# A Nanobody on an Hpt Domain: Reading the Interface by Substitution

## The starting design

The target is an Hpt domain-containing protein from Methylococcaceae. The binder is a nanobody, a single antibody domain that usually grips its target with three loops. Residues are numbered sequentially along each chain, not by an antibody scheme.

Target sequence: MLNKTKNNQQLTLTIFEKLFEELPQQIIHIKDALENKQYDRAKEITHQLNGSASFCGLTNIQQPANTLESCLLKNNYAAIDQHFQVLQQCTLDFIRYQESIIKNLMS

Starting nanobody sequence: QVQLVESGGGLVQPGGRLRLSCAASGFTFSKLYMQWYRQSPGTERELVAAITVSSGLLDYGDSVKGRFTISRDNAKTTVYLEMNSLKPEDTATYYCSAIVRLRRYWGRGTQVTVSS

In silico complex, binder last:
Amino acid sequence: MLNKTKNNQQLTLTIFEKLFEELPQQIIHIKDALENKQYDRAKEITHQLNGSASFCGLTNIQQPANTLESCLLKNNYAAIDQHFQVLQQCTLDFIRYQESIIKNLMS
Amino acid sequence: QVQLVESGGGLVQPGGRLRLSCAASGFTFSKLYMQWYRQSPGTERELVAAITVSSGLLDYGDSVKGRFTISRDNAKTTVYLEMNSLKPEDTATYYCSAIVRLRRYWGRGTQVTVSS
Repeated sequence: MLNKTKNNQQLTLTIFEKLFEELPQQIIHIKDALENKQYDRAKEITHQLNGSASFCGLTNIQQPANTLESCLLKNNYAAIDQHFQVLQQCTLDFIRYQESIIKNLMS
Repeated sequence: QVQLVESGGGLVQPGGRLRLSCAASGFTFSKLYMQWYRQSPGTERELVAAITVSSGLLDYGDSVKGRFTISRDNAKTTVYLEMNSLKPEDTATYYCSAIVRLRRYWGRGTQVTVSS
């Protein structure tokens, strides 16, 4: 987990800046993989997103990412679209509140 | 220097449509989360729509979902808001916004008035 000392604060802000840019790209790539029925690709990208969310303590993103990854591992394709939509919305919420998150990290 | 310049506002009847534009400069446009906000007198600014890096992920406020469409043209460094089925409650100043290097920037706004 990331700490909020002065040097670690700057590192944390840099990590989150990259996260705000990269998470939407990962969601788009998962969406594209699912639309083309490339389930192994979707699984790999979802696994990477799950790991990033866990490392950064983003429970609201990590939980739906883990659920979607589970469905992909079990070949439970009927539920995938619903769980992807939850992951997508949680990611959008995280990005929507970017300014508040940055302020909290700087305090 | 970051600049955001809105245009396309005006007076329109209920049920009408408008297209807002936001010309952006002073940053790498294609990598940024771009937003439209609006504000009526006496209220806080509220999110209307947002578009992510590659136009593949869109976010809308509940009150405009299905009526408004956000888009971007990276070659023109411009974000658009297509507004259909306009209602009197859509009357507001509309602001373009972006977060650049962890700081939020605002345009000056463009007025949209929906009135019979």

The nanobody sits against helices of the target. In its second loop, Leu57 reaches the target's Pro24, Ile27, Ile28, Gln88 and Leu92, Thr52 rests on Pro24, and Asp59 meets Leu92 and pairs with the positive charge of Arg96. From the first loop, Tyr33 covers the target's Ile95. In the third loop, Leu102 lies among the target's Leu13, Glu17 and Ile102, Ile99 lies on Gln98, and Arg104 forms a salt bridge with Glu99. Framework residue Leu47 adds contact with Arg96.

Every structure and every change in binding described here is computed; none has been measured.

## The second loop, positions 56 to 58

Problem: The first variant puts proline in place of Gly56, which only grazes the target's Ile28 and Lys31. What does a stiffer residue do here?

Solution: It scores level with the parent, which stays. Pro56 still grazes Ile28, but the whole pose shifts: the binder's Asp59 loses its salt bridge with the target's Arg96, while Tyr33 gains a hydrogen bond to Gln98. Gains and losses may roughly cancel.

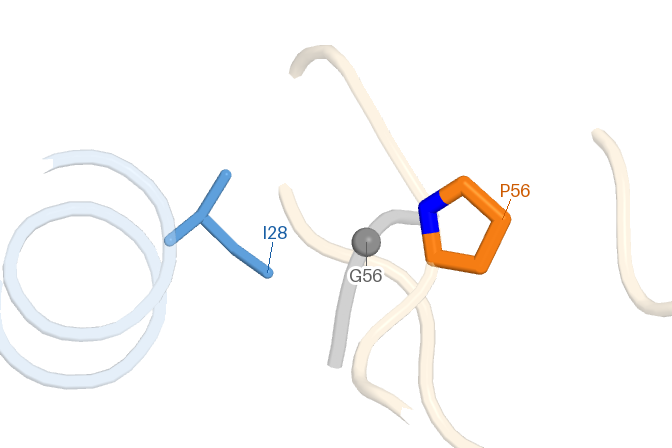
Proline in place of Gly56, with the old side chain gray, the new one orange and the target's Ile28 blue. Each close-up shows one of several predicted models, with close polar atoms joined by dashes; the text goes by what most predictions agree on, which may be fewer bonds.

Problem: Serine now takes the place of Leu58, a residue with only slight contact with the target's Leu92. Does a polar side chain matter at such a marginal spot?

Solution: The variant scores below the parent, which is kept. Ser58 touches Leu92 as lightly as before, so the contacts do not explain the drop; losing a greasy side chain near a leucine is one possible reason.

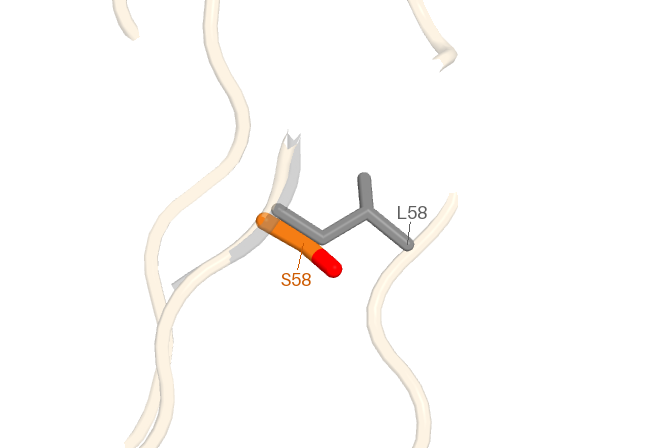
Serine in place of Leu58, where no target residue is close enough to be drawn.

Problem: Next comes phenylalanine in place of Leu57, the residue touching the target's Pro24, Ile27, Ile28, Gln88 and Leu92. Can a larger, aromatic side chain fill the same place?

Solution: The modelled interface deteriorates, and the parent stays. The model settles on no reliable pose, so new contacts cannot be read. Phenylalanine is also nonpolar, so its size or shape is the likelier difficulty.

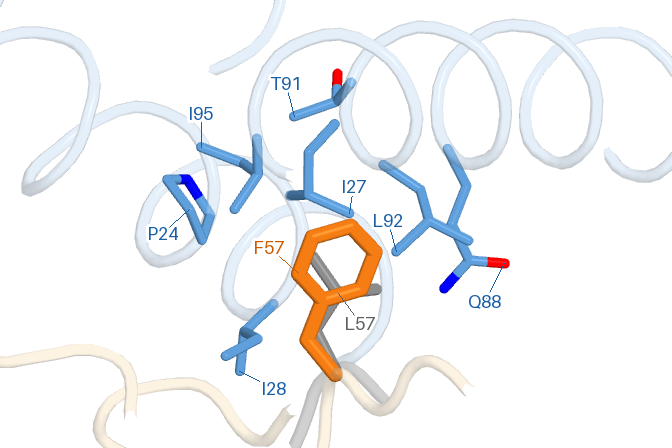
Phenylalanine in place of Leu57, with the target's Pro24, Ile27, Ile28, Gln88, Thr91, Leu92 and Ile95.

## The third loop, and residues beside the contact

Problem: Leucine replaces Arg101, which lightly touches the target's Glu17. Is a positive charge needed for so small a contact?

Solution: This variant scores far below the parent, which remains in place. No trustworthy pose emerges. Leucine cannot offer a positive charge to Glu17, which may be part of the cost.

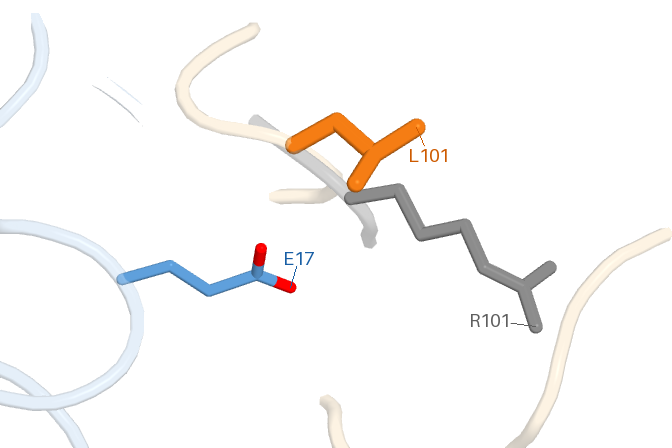
Leucine in place of Arg101, with the target's Glu17.

Problem: Two substitutions arrive together: leucine in place of Met34, which has no steady contact with the target, and valine in place of Leu58, which grazes the target's Leu92. What do two nonpolar swaps do?

Solution: The variant scores above the parent and becomes the new parent. Val58 still grazes Leu92, Leu34 touches nothing steadily, and the binder's Leu102 now also reaches the target's Phe20. The pair cannot be separated, so neither substitution earns the credit alone.

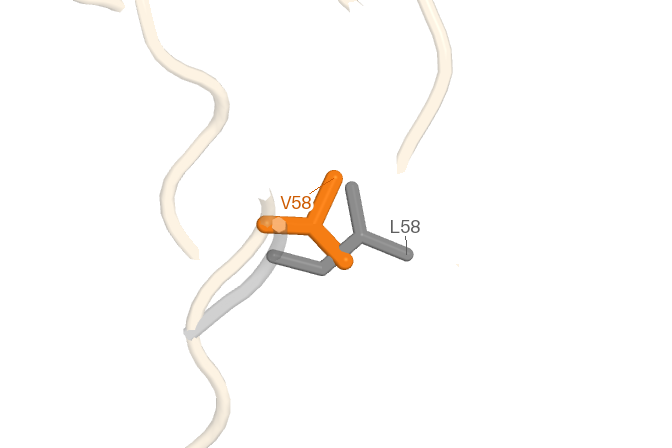
Valine in place of Leu58, where no target residue is close enough to be drawn.

Problem: Alanine takes the place of Ser55, which makes no steady contact with the target. Can removing one hydroxyl change much?

Solution: The modelled interface improves greatly, and this variant becomes the parent. Ala55 now rests on the target's Pro24 and Gln25, and the binder's Lys31 forms a salt bridge with Glu21. A small, nonpolar side chain probably suits the space beside Pro24.

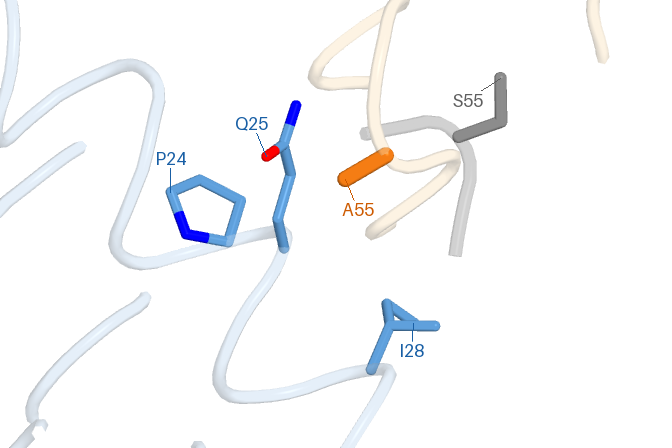
Alanine in place of Ser55, with the old binder laid onto the new pose, beside the target's Pro24, Gln25 and Ile28.

## The first loop's tyrosine and the second loop's alanine

Problem: Methionine stands in for Tyr33, which covers the target's Ile95. Will a flexible, greasy chain do the work of an aromatic one?

Solution: It scores far below the parent, which is retained, and the pose is no longer dependable. Methionine lacks both the ring and the hydroxyl of tyrosine; this variant cannot say which matters more.

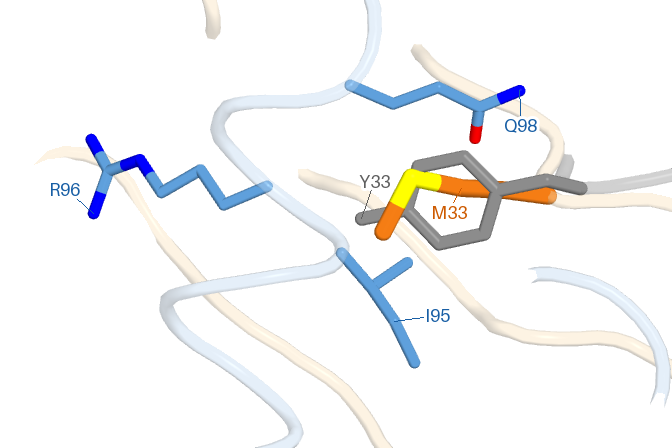
Methionine in place of Tyr33, with the target's Ile95, Arg96 and Gln98.

Problem: Leucine replaces Ala55, which touches the target's Pro24 and Gln25. Does more greasy surface bring more contact?

Solution: The modelled interface deteriorates sharply, and the parent stays. No confident placement remains. Since leucine is as nonpolar as alanine but bulkier, lack of room is the likely reason.

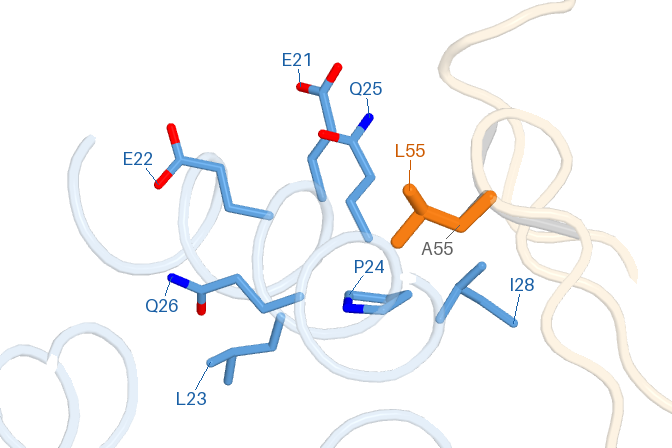
Leucine in place of Ala55, with the variant laid onto the earlier design's pose, near the target's residues from Glu21 to Gln26 and Ile28.

## The third loop's leucine and isoleucine

Problem: Tyrosine takes the place of Leu102, which lies among the target's Leu13, Glu17, Phe20 and Ile102. Can a larger ring with a polar end sit there?

Solution: The variant falls far below the parent, which is kept. Tyr102 holds on to Leu13 and Ile102 but loses Glu17 and Phe20. Elsewhere the binder's Asp59 gives up its salt bridge with Arg96. Tyrosine's bulk and polar hydroxyl probably fit this mostly greasy site poorly.

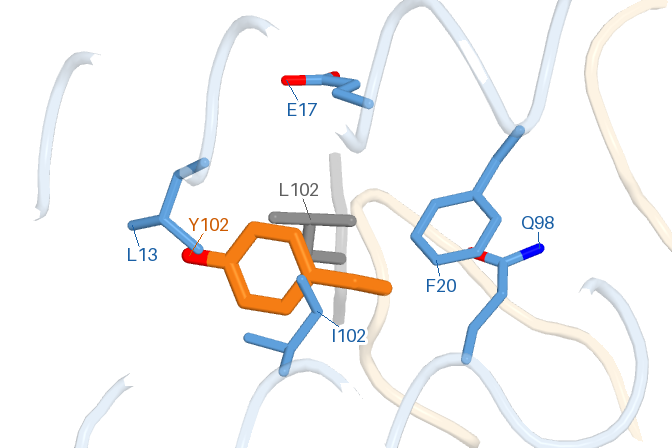
Tyrosine in place of Leu102, with the target's Leu13, Glu17, Phe20, Gln98 and Ile102.

Problem: Histidine replaces Lys31, which forms a salt bridge with the target's Glu21, while valine replaces Ile99, which touches Gln98 and Glu99. What follows from trimming both?

Solution: It scores far below the parent, so the parent stays. His31 keeps a hydrogen bond to Glu21 in place of the salt bridge, and Val99 reaches only Gln98. Weaker charge pairing and a smaller side chain may both contribute, but their shares are unknown.

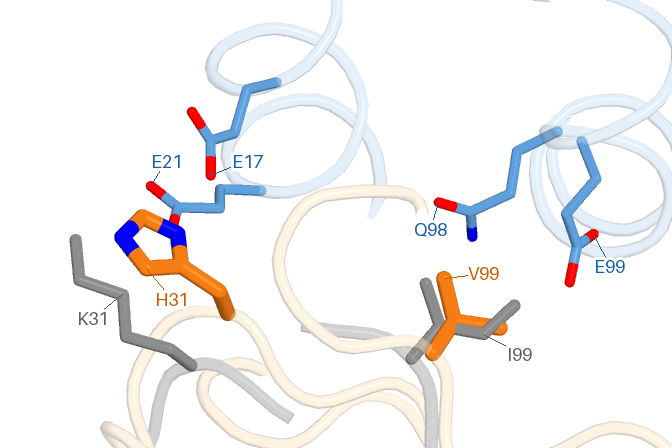
Histidine in place of Lys31 and valine in place of Ile99, with the target's Glu17, Glu21, Gln98 and Glu99.

## The second loop, positions 52 and 58

Problem: Valine takes the place of Thr52, which rests on the target's Pro24. The two are similar in size; does polarity count?

Solution: The variant scores above its parent and takes over that role. Val52 still rests on Pro24, and Tyr33 adds contact with Arg96. There is a price: the binder's Asp59 loses its salt bridge with Arg96 and lies near the target's Asp93, a like charge. A nonpolar side chain against proline likely helps.

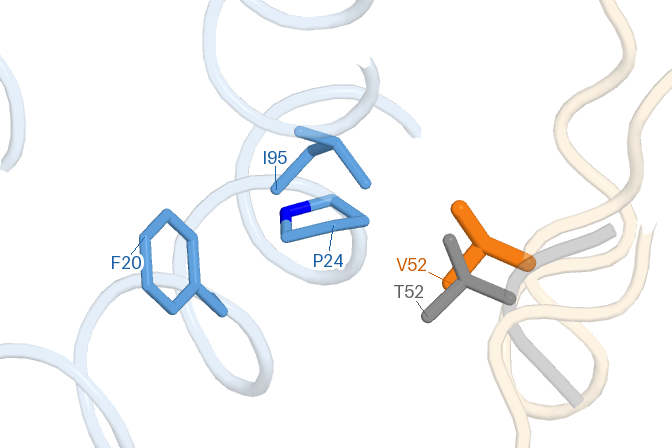
Valine in place of Thr52, with the target's Phe20, Pro24 and Ile95.

Problem: Leucine returns in place of Val58, which grazes the target's Leu92. Does the older residue still suit the newer design?

Solution: The result is on a par with the parent, which is kept. Leu58 grazes Leu92 too. Asp59 regains its salt bridge with Arg96, but Leu57 loses Ile27. Both residues are nonpolar, so near equivalence is unsurprising.

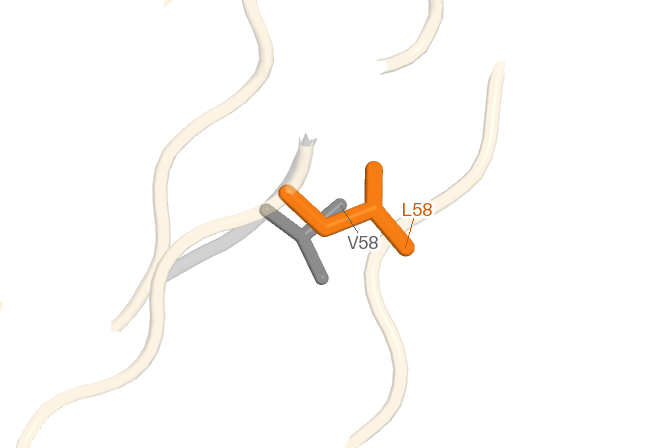
Leucine in place of Val58, where no target residue is close enough to be drawn.

Problem: Tyrosine replaces Val52, which rests on the target's Pro24. Is a longer reach useful?

Solution: It scores below the parent, which stays. Tyr52 touches both Pro24 and Ile95, and Asp59 recovers its salt bridge with Arg96, yet Tyr33 loses Arg96. The added contacts do not explain the decline; tyrosine's bulk may be a poor fit.

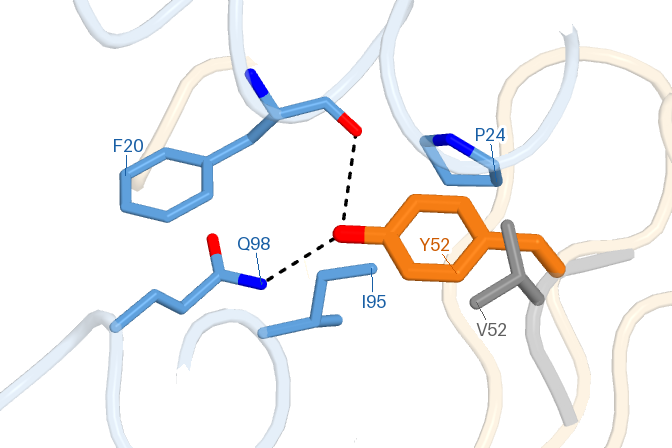
Tyrosine in place of Val52, with the target's Phe20, Pro24, Ile95 and Gln98.

## The charged edge and the loop centers

Problem: Arginine replaces Lys31, and tyrosine replaces Arg101. In the parent these residues only graze the target's Glu21 and Glu17 respectively. Can one position make up for the other?

Solution: The modelled interface deteriorates, leaving the parent in place. Arg31 forms a salt bridge with Glu21, while Tyr101 merely grazes Glu17. Losing the positive charge at 101 may outweigh the new pairing, though the two effects are not separated.

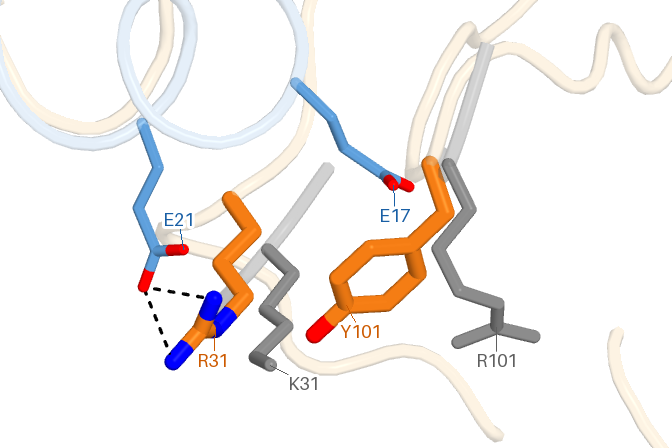
Arginine in place of Lys31 and tyrosine in place of Arg101, with the target's Glu17 and Glu21.

Problem: Phenylalanine takes the place of Tyr33, which covers the target's Ile95 and Arg96. Only the hydroxyl disappears. Is the ring enough?

Solution: No: it scores far below the parent, which stays. Phe33 keeps both contacts, but the binder's Ile99 and Arg104 lose their packing against Glu99. The hydroxyl seems to matter, though the contacts do not show how.

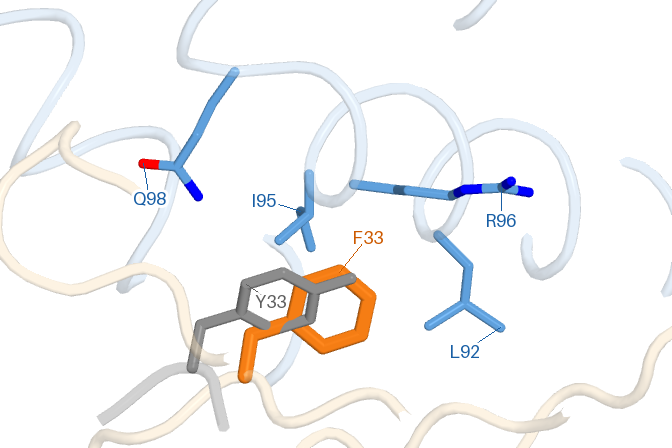
Phenylalanine in place of Tyr33, with the target's Leu92, Ile95, Arg96 and Gln98.

Problem: Valine replaces Lys31, which grazes the target's Glu21, and tyrosine replaces Ile99, which touches Gln98 and Glu99. What do a lost charge and an added ring do together?

Solution: The variant lands far below the parent, which is retained. Both new residues keep the old contacts, so the contact pattern offers no explanation. Losing a positive charge near Glu21 is one plausible factor.

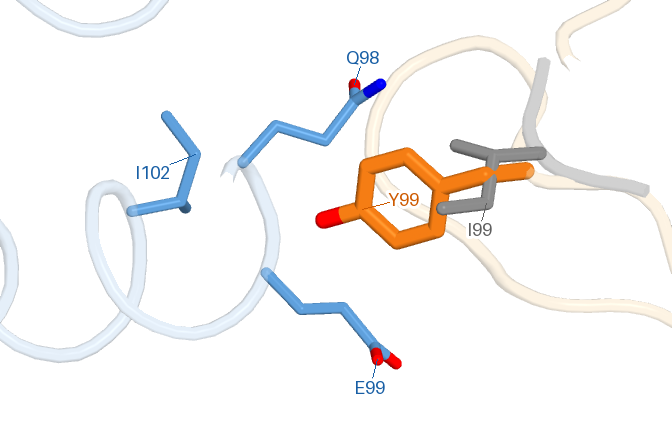
Tyrosine in place of Ile99, with the target's Gln98, Glu99 and Ile102.

Problem: Tyrosine replaces Ser54, which hydrogen-bonds to the target's Gln25 through both backbone and side chain, and isoleucine replaces Leu57, which touches Pro24, Ile27, Gln88 and Leu92. Can the loop absorb both?

Solution: The modelled interface deteriorates severely, and the parent stays. No reliable pose is left. Tyrosine is much bulkier than serine, and isoleucine is shaped differently from leucine; either could be responsible.

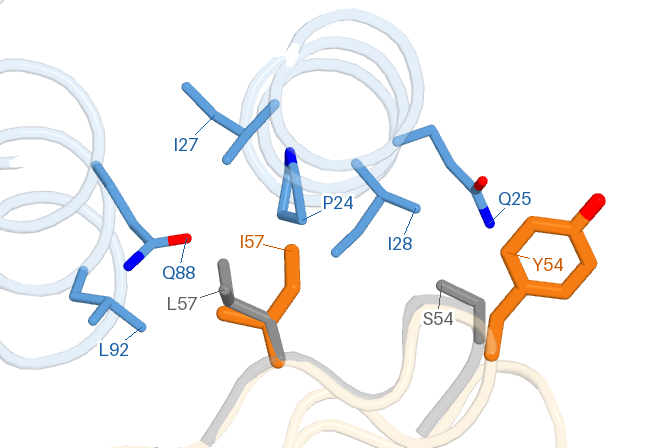
Tyrosine in place of Ser54 and isoleucine in place of Leu57, with the variant laid onto the earlier design's pose, near the target's Pro24, Gln25, Ile27, Ile28, Gln88 and Leu92.

## The final design

The overall best carries Leu34, Val52, Ala55 and Val58, and scores far above the starting design, with a confidently predicted interface.

Final nanobody sequence: QVQLVESGGGLVQPGGRLRLSCAASGFTFSKLYLQWYRQSPGTERELVAAIVVSAGLVDYGDSVKGRFTISRDNAKTTVYLEMNSLKPEDTATYYCSAIVRLRRYWGRGTQVTVSS

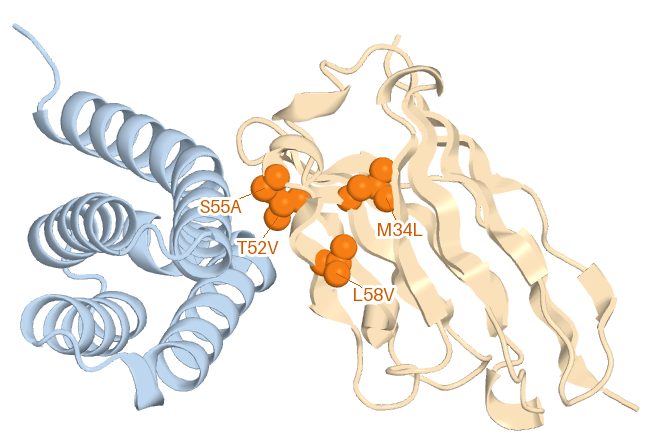
The whole final complex, with the target pale blue, the binder pale orange and the side chains that differ from the start as orange spheres.

## What this target wants from a binder

The predictions favor a nonpolar second loop fitted closely to the target's Pro24. Position 55 wants a small side chain: alanine does better than serine and far better than leucine. Position 52 favors valine over both threonine and tyrosine. Position 57 favors leucine; phenylalanine does worse, and isoleucine fails in company with a change at Ser54. At 58, valine and leucine are nearly interchangeable, while serine does worse.

Tyr33 is best left alone, since neither methionine nor phenylalanine replaces it. In the third loop, Leu102 suits the greasy site around the target's Leu13, Phe20 and Ile102, and tyrosine does not. Ile99 also looks worth keeping, but its replacements were only tried alongside changes at Lys31.

The target's Glu17, Glu21 and Glu99 make positive charge on the binder sensible. Losing Arg101 to leucine is costly; Lys31 is less certain, because its changes always came with another. Arg104 pairs with Glu99 and was never varied. One weakness remains: the binder's Asp59 lies near the target's Asp93, so an uncharged or positive residue there is an untested idea.